Engineer: The target is the Activator of Hsp90 ATPase homologue 1/2-like C-terminal domain-containing protein from Nocardia terpenica. Our 78-residue minibinder faces a site made of helices, loops and a short stretch of strand.

Target sequence: MSADDTVTNLRRPPVRQSVLVRSTRPHTFDTFVRTLGTWWPLVPYSAGREQVREVRFDRFVGGRVYEIRSDGTEFDWGRVLSWDPPHRFTLTWTMTSAPTEVELSFTELAPALTRVTVEHRGWDKLTDDELAAACALPGGYTGGAYDLGWAHILRCLVSAVEGADPCDVDA

Starting binder, our first baseline: GLSREEKLELLERAAEEMLRRAEEARRRKADSGGAPETKAEFYRVFRDFHSFSRLHARAKAGDEEALRRALEMVRRAR

The predicted pose of the binder on its target:
């Protein structure tokens, strides 16, 4: 592979966050994709916030991941690029000014211990101004809105899978 | 009584019902603009669903105590 194939595209590495979930991989995966609207912290991590009535996840390549608001309007979060249950899936993420990619991986560390990793990549497609707006970067890329947001979202997944208190921020 | 397989199928149907109730509670909360009674209902239904779902996953993995507890939760919810 020539240097031109990897020009400066890698100067903005992926946002990566991981959590350990004390459950089986199938349960953890299914909680993520089948019950998304019950555990995802829709305030603030949605376009419609309190108005989000439902979240849908079309579980096939080309499927939509989207919210439906109380007035019936829809807003896409992304589309499924790859679908490999219970191991991983990849989405386009269409909420950024240029499309980025989000990959969720589910690694079985033990029969009742699963590591969930999110990798959000493609940030080189944004201008510096677009990146600053998307990430709210007082300290740069690390610690920005998507880095902290994914950490929060994954913490809510842990709460849901492990049967702990709701992680819904609109409480 | 019921075989282990029949018990697990009962839990699958209960899980689907509880998920539907959680989704309905989310919709009611949204439709009301977050009115206090709809928030309280959502949190209760959400907690019940995810607590059950955790026991159900353990039961499917062979945990007999989890199976017993999950069946008890289904019986009490009736």
């Amino acid at each position: 592979m020539s240097a031109d194939d990897t020009v400066t595209n890698l100067r903005r590495p992926p946002v990566r966050q991981s959590v350990l979930v004390r459950s089986t991989r199938p349960h953890t995966f299914d909680t993520f994709v089948r019950t998304l609207g019950t555990w995802w912290p829709l305030v603030p991590y949605s376009a419609g916030r309190e108005q989000v009535r439902e979240v849908r996840f079309d579980r096939f390549v080309g499927g939509r991941v989207y919210e439906i608001r109380s007035d019936g309007t829809e807003f896409d979060w992304g589309r499924v690029l790859s679908w490999d249950p219970p191991h991983r899936f990849t989405l386009t993420w269409t909420m950024t000014s240029a499309p980025t990619e989000v990959e969720l991986s589910f690694t079985e560390l033990a029969p009742a211990l699963t590591r969930v990793t999110v990798e959000h990549r493609g940030w080189d497609k944004l201008t510096d101004d677009e990146l600053a707006a998307a990430c709210a970067l007082p300290g740069g890329y690390t610690g920005g809105a998507y880095d902290l947001g994914w950490a929060h979202i994954l913490r809510c997944l842990v709460s849901a899978v492990e049967g702990a208190d709701p992680c819904d921020v609109d409480a | 009584g019921l075989s282990r397989e029949e018990k697990l199928e009962l839990l699958e149907r209960a899980a689907e019902e509880m998920l539907r109730r959680a989704e309905e509670a989310r919709r009611r909360k949204a439709d009301s603009g977050g009115a206090p009674e709809t928030k309280a209902e959502f949190y209760r239904v959400f907690r019940d669903f995810h607590s059950f779902s955790r026991l159900h996953a353990r039961a499917k993995a062979g945990d007999e105590e989890a199976l017993r507890r999950a069946l008890e939760m289904v019986r009490r919810a009736r």

Analyst: Every structure and binding outcome here is a prediction drawn from a modelled interface, not a measurement. The binder's first helix runs past target T35, G37 and R53, while its second meets target H27, T38 and the acidic loop around P166.

Engineer: In what direction, if any, would R27S with F42R move binding?

Analyst: Sharply downward, by prediction. In the baseline, binder R27 lies against target R53, and binder F42 against target D168. Serine should relieve a repulsion and arginine could pair with the aspartate, yet the candidate has no reliable placement. Lost packing may outweigh the friendlier charges.

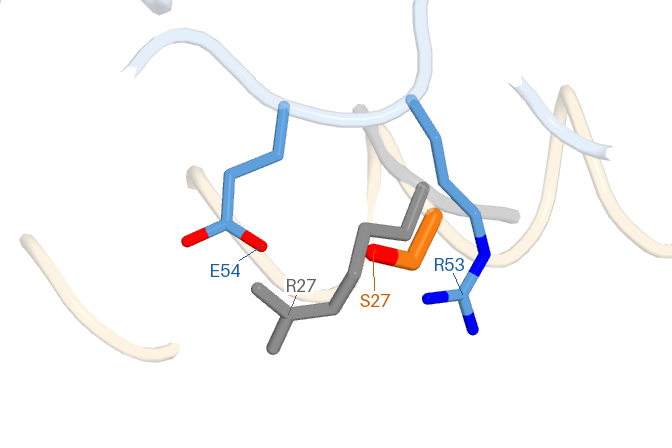
R27S is overlaid on the baseline pose near target R53 and E54, with the old side chain gray, the new one orange and target residues blue. In every panel, a dashed line is a polar contact in that particular model; a bond that most other predictions lack is treated as absent in the text.

Engineer: Would you expect E23D with F46L to help the binder engage?

Analyst: No, I expect it to hinder engagement severely. Binder E23 has no consistent partner, but F46, on the second helix, rests on target T38 and P166. Leucine may fill that space less well than a ring, though no dependable pose emerges to confirm it.

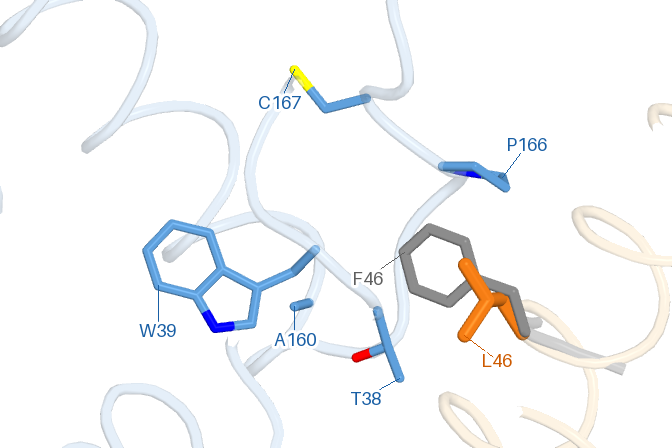
F46L is overlaid on the baseline pose near target T38, W39 and P166.

Engineer: Characterise the outcome of A30D with F49L.

Analyst: Greatly impaired predicted binding, with an uncertain pose. Binder A30 originally fits against target Q51 and R53, and binder F49 covers target T35. Aspartate could crowd the first spot, or leucine leave the second poorly covered.

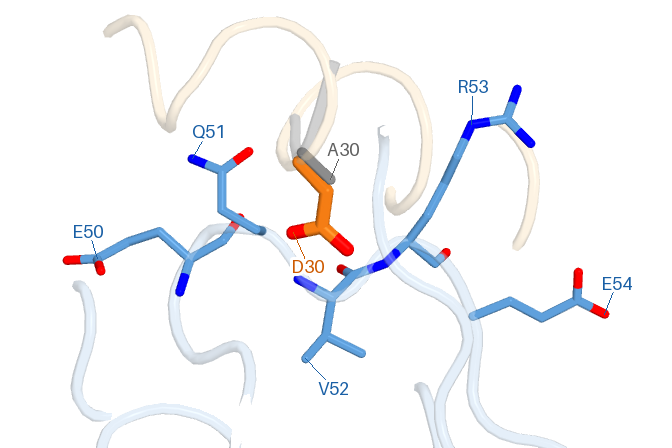
A30D is overlaid on the baseline pose beside target Q51 and R53.

Engineer: Would R26V with R27Q help or hurt?

Analyst: Hurt badly, in the prediction, and the binder finds no settled position. Its R26 normally hydrogen-bonds to the backbone of target G37 and lies along L42 and R53. Valine has neither that reach nor a side-chain donor. Glutamine's effect beside target R53 cannot be separated out.

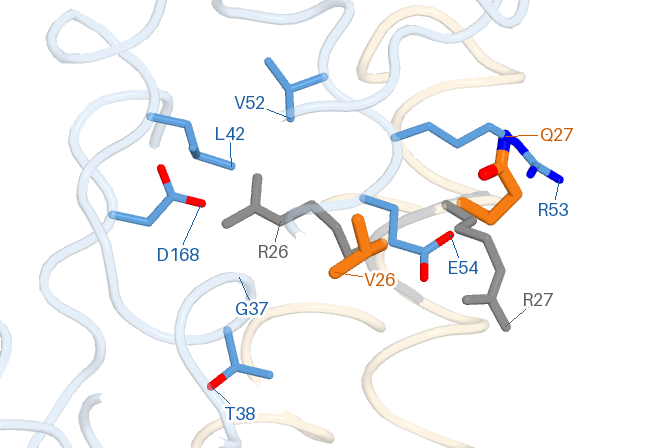
R26V and R27Q are overlaid on the baseline pose near target G37, L42 and R53.

Engineer: Which way, if any, would E23Y with R26Q move binding?

Analyst: Far downward, as modelled, with no trustworthy pose. Glutamine can donate hydrogen bonds, but it is shorter than arginine and may miss the target G37 backbone. Tyrosine also adds bulk where the binder had no stable contact.

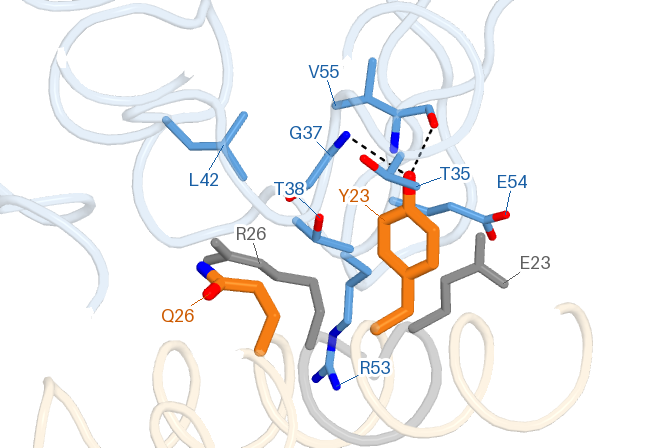
R26Q and E23Y appear with target G37, L42, R53 and E54.

Engineer: Should L19M with S51D help engagement?

Analyst: No, it is predicted to hinder it greatly. Binder L19 sits on target T35, and binder S51 only grazes target G163. Flexible methionine may fit less snugly, or aspartate may be unwelcome near an acidic loop. The new pose is too uncertain to tell.

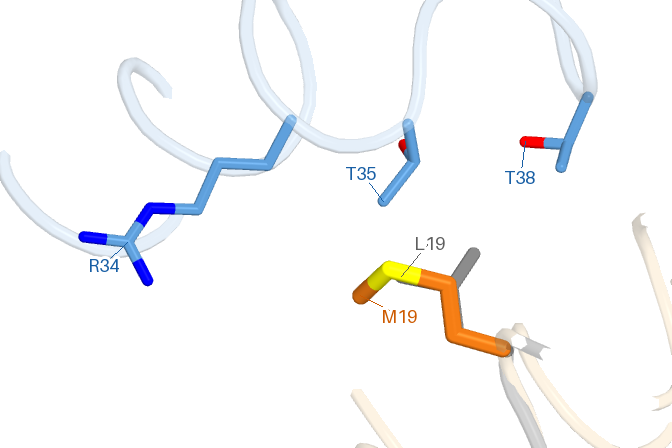
L19M is overlaid on the baseline pose near target R34, T35 and T38.

Engineer: How would you characterise E23D with A57P?

Analyst: Severely impaired computed binding, without a reliable pose. Binder A57 touches target H27, and proline, lacking a backbone amide hydrogen, probably distorts the helix there. E23D removes no regular contact, but it has now appeared in two poor candidates, so it remains suspect.

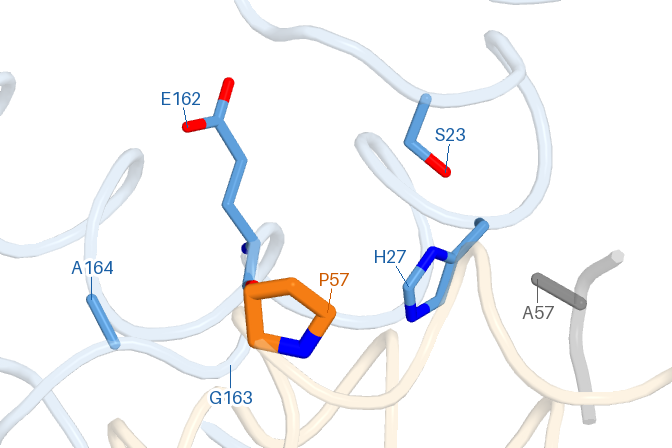
A57P is overlaid on the baseline pose near target S23 and H27.

Engineer: Would L19V with K39R help or hurt?

Analyst: Neither, really, by prediction, so the baseline stays. The shorter valine only brushes target R34 and T35, while binder position 39 trades a hydrogen bond to the target D170 backbone for a salt bridge with D168. The binder shifts, pairing its E12 with target R34 but losing its H50 bond to target T38. Gains and losses seem to cancel.

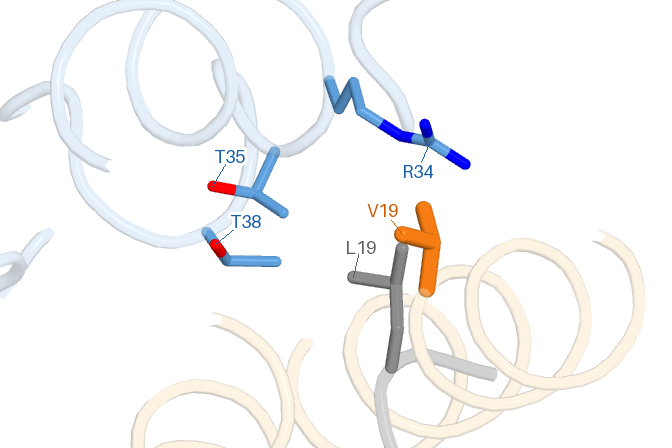
L19V appears beside target R34, T35 and T38.

Engineer: In what direction, if any, would A15F with Y43K move binding?

Analyst: Strongly upward in the prediction, making this the new baseline. Binder F15 lies on target R34 and T35, where alanine made no lasting contact, and binder E12 and E16 both gain salt bridges to R34. The ring plausibly covers the arginine's hydrocarbon stem while the acids meet its charged tip. Binder K43 gives up tyrosine's contacts with target P166, D168 and A171, though this candidate cannot apportion credit between the edits.

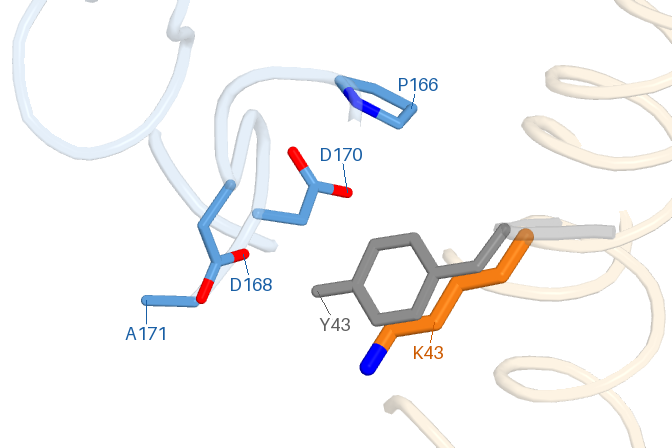
Y43K appears with target P166, D168 and A171.

Engineer: Would you expect R47K with A57S to help?

Analyst: No, I expect it to hinder engagement. Neither arginine nor lysine at binder position 47 holds the target consistently here. Serine keeps alanine's contact with target H27 and adds a hydrogen bond, so the contacts don't explain the decline.

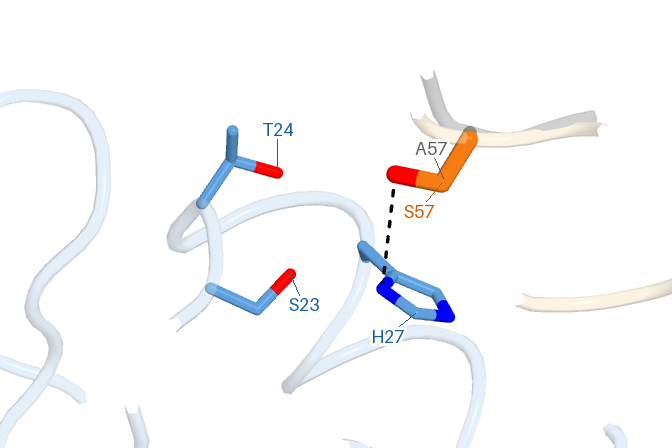
A57S appears near target S23, T24 and H27.

Engineer: Characterise the outcome of F15A with R58A.

Analyst: Impaired binding, as modelled. Removing the ring uncovers target R34 and T35, and the salt bridges from binder E12 and E16 disappear too. Binder R58 had no regular partner, which suggests that F15 supports this patch.

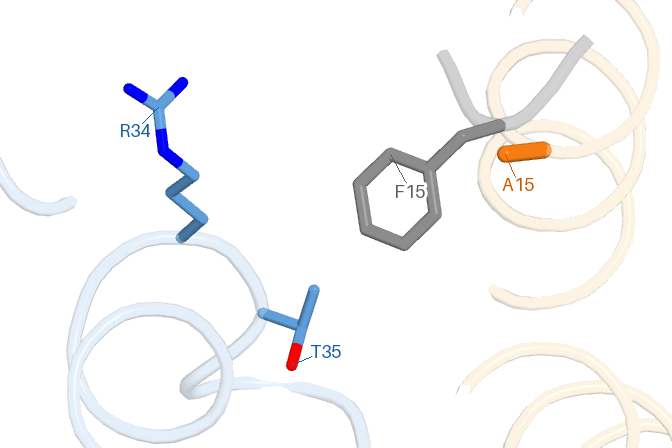
F15A appears beside target R34 and T35.

Engineer: Would E12Q with D31E help or hurt?

Analyst: It is predicted to hurt. Neutral glutamine loses the salt bridge to target R34, and binder F15 and E16 lose hold of that arginine as well. Binder E31 keeps aspartate's charge but merely skims target R53, its former salt-bridge partner. New hydrogen bonds from the second helix apparently don't compensate.

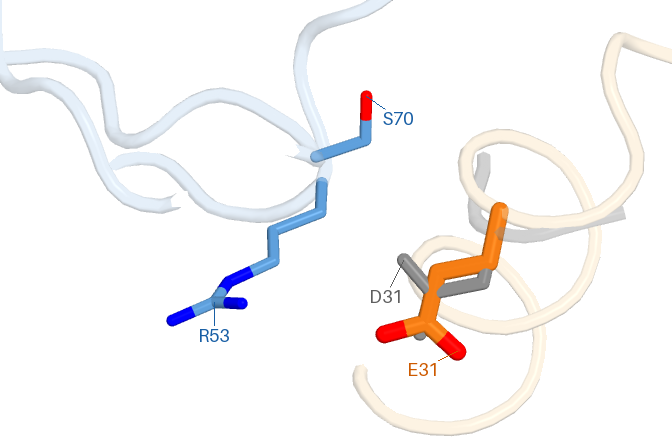
D31E appears with target R53 and S70.

Engineer: Which way, if any, would A30E with R54L move binding?

Analyst: Predicted binding stays about level, and the baseline is kept. Binder E30 loses alanine's contact with target R53. Binder L54 gives up a hydrogen bond to the target A160 backbone and settles on H27. As the pose shifts, binder R26 and R27 find new hydrogen bonds to the target backbone, perhaps offsetting the losses.

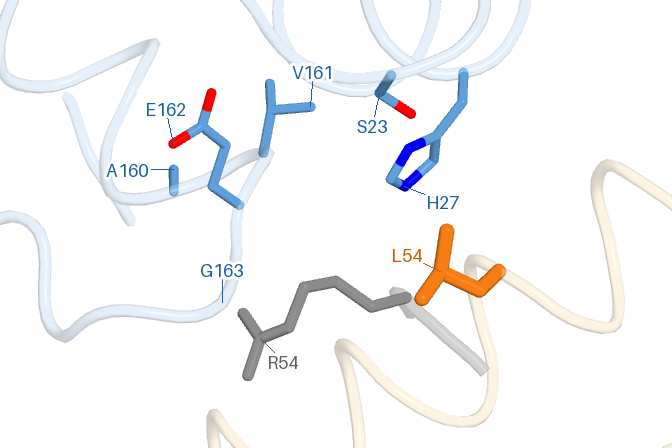
R54L appears near target H27, A160 and E162.

Engineer: Should D31R with F49I help engagement?

Analyst: No, expect it to hinder engagement greatly. Reversing the charge at binder position 31 removes the salt bridge to target R53. Isoleucine scarcely reaches target T35, whereas phenylalanine covered both T35 and T38. The binder shifts, and either loss could be responsible.

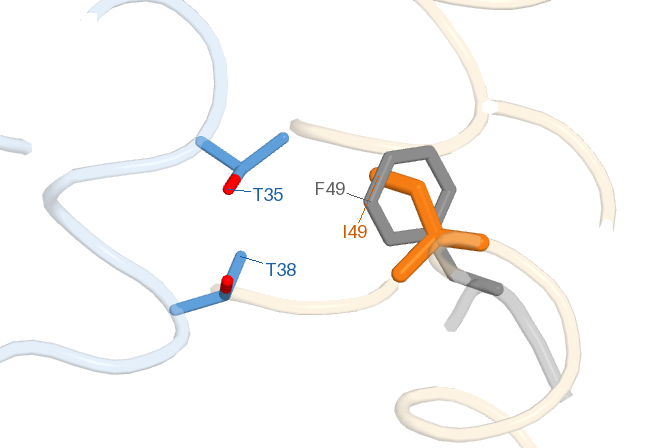
F49I appears beside target T35 and T38.

Engineer: How would you characterise E12Y with E16Y?

Analyst: Heavily impaired predicted binding, with no convincing placement. Both binder glutamates pair with target R34 in the baseline. Tyrosines are bulky and neutral, so the likely lesson is that this arginine favors negative partners at these positions.

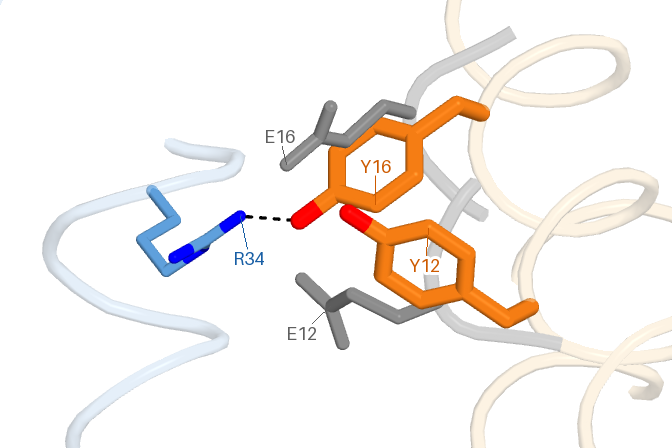
E16Y and E12Y appear with target R34.

Engineer: Would E12W with H50M help or hurt?

Analyst: Hurt a great deal, as computed, leaving the pose unresolved. Tryptophan cannot replace binder E12's salt bridge to target R34, and methionine is a poor substitute for histidine's hydrogen bond to target T38. Hydrophobic bulk seems not to make up for these polar contacts.

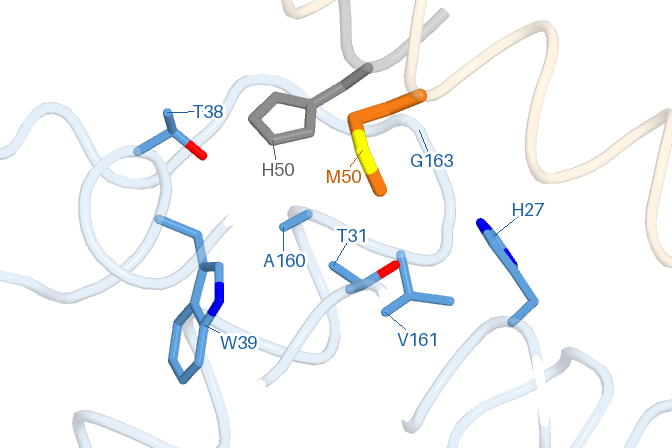
H50M appears near target T38, W39 and A160.

Engineer: In what direction, if any, would A22V with R26P move binding?

Analyst: Steeply downward, by prediction, with no dependable pose. Binder A22 has no regular contact, but R26 bonds to target G37, lies along L42 and R53, and in this baseline pairs with D170. Proline removes that long side chain and probably disrupts the first helix.

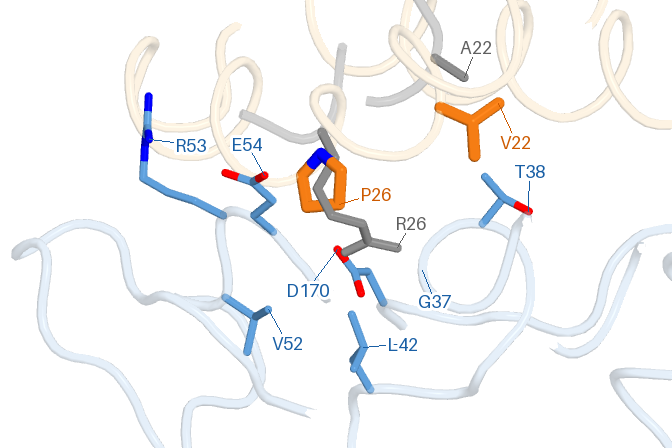
R26P and A22V are overlaid on the baseline pose near target G37, L42 and D170.

Engineer: Would you expect R47K with R58E to help?

Analyst: Yes, it is predicted to help greatly, and it becomes the baseline. Where arginine had no steady partner, binder K47 touches target A164 and forms a salt bridge with D165. The pose shifts, bringing binder F42 and K43 onto target P166 and binder F46 onto target W39, while binder R26, A30 and D31 leave target R53. Binder E58 has no stable contact, yet R47K fared worse when paired with A57S. The accompanying edit evidently matters, though the contacts don't show why.

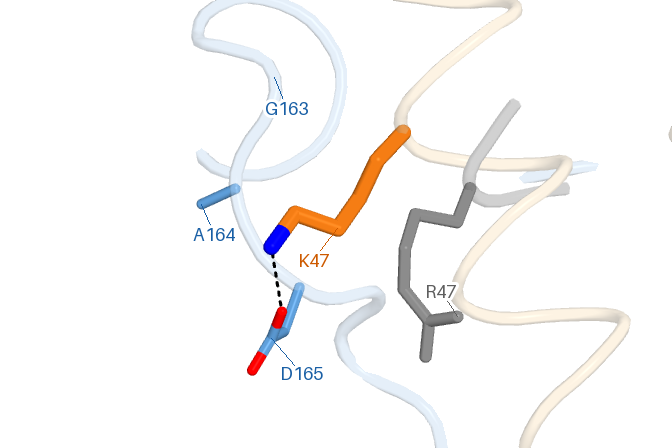
R47K appears beside target G163, A164 and D165.

Engineer: Which design is best overall?

Analyst: That one, carrying A15F, Y43K, R47K and R58E. Its predicted binding is far better than the start's, and its interface is modelled with confidence.

Final binder: GLSREEKLELLERAFEEMLRRAEEARRRKADSGGAPETKAEFKRVFKDFHSFSRLHAEAKAGDEEALRRALEMVRRAR

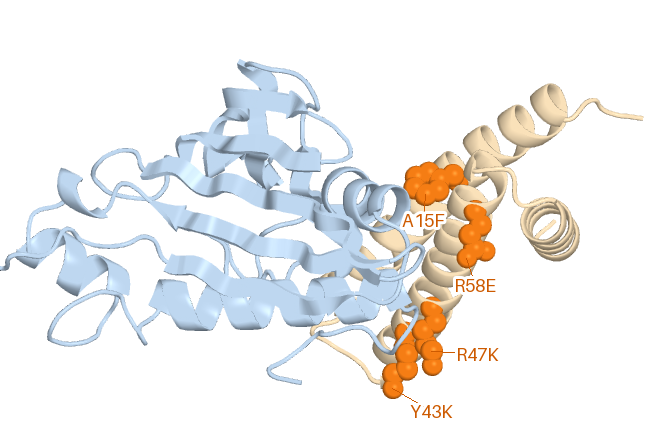
The whole final complex shows the target in pale blue and the binder in pale orange, with side chains that differ from the start as orange spheres.

Engineer: What does this target want from a binder?

Analyst: On the binder's first helix, the predictions favor an aromatic ring between acids: F15, E12 and E16 together surround target R34. Hydrophobic binder L19 covers target T35, the long binder R26 reaches the target G37 backbone, and binder K29 pairs with target D168.

On the second helix, they favor rings: binder F42 on target P166, binder F46 among target T38, W39 and P166, and binder F49 on target T35. Binder H50 supplies a hydrogen bond to target T38, the lysines at 43 and 47 face target D165, and the small binder A57 sits against target H27. Glutamate at binder position 58 belongs to the favored combination, though its role is unexplained.

The predictions discourage replacing binder R26, shrinking the rings at 15, 46 or 49, neutralising the acids facing target R34, and putting proline in either helix. Because every candidate carries paired edits, these preferences are firmer for combinations than for any single position.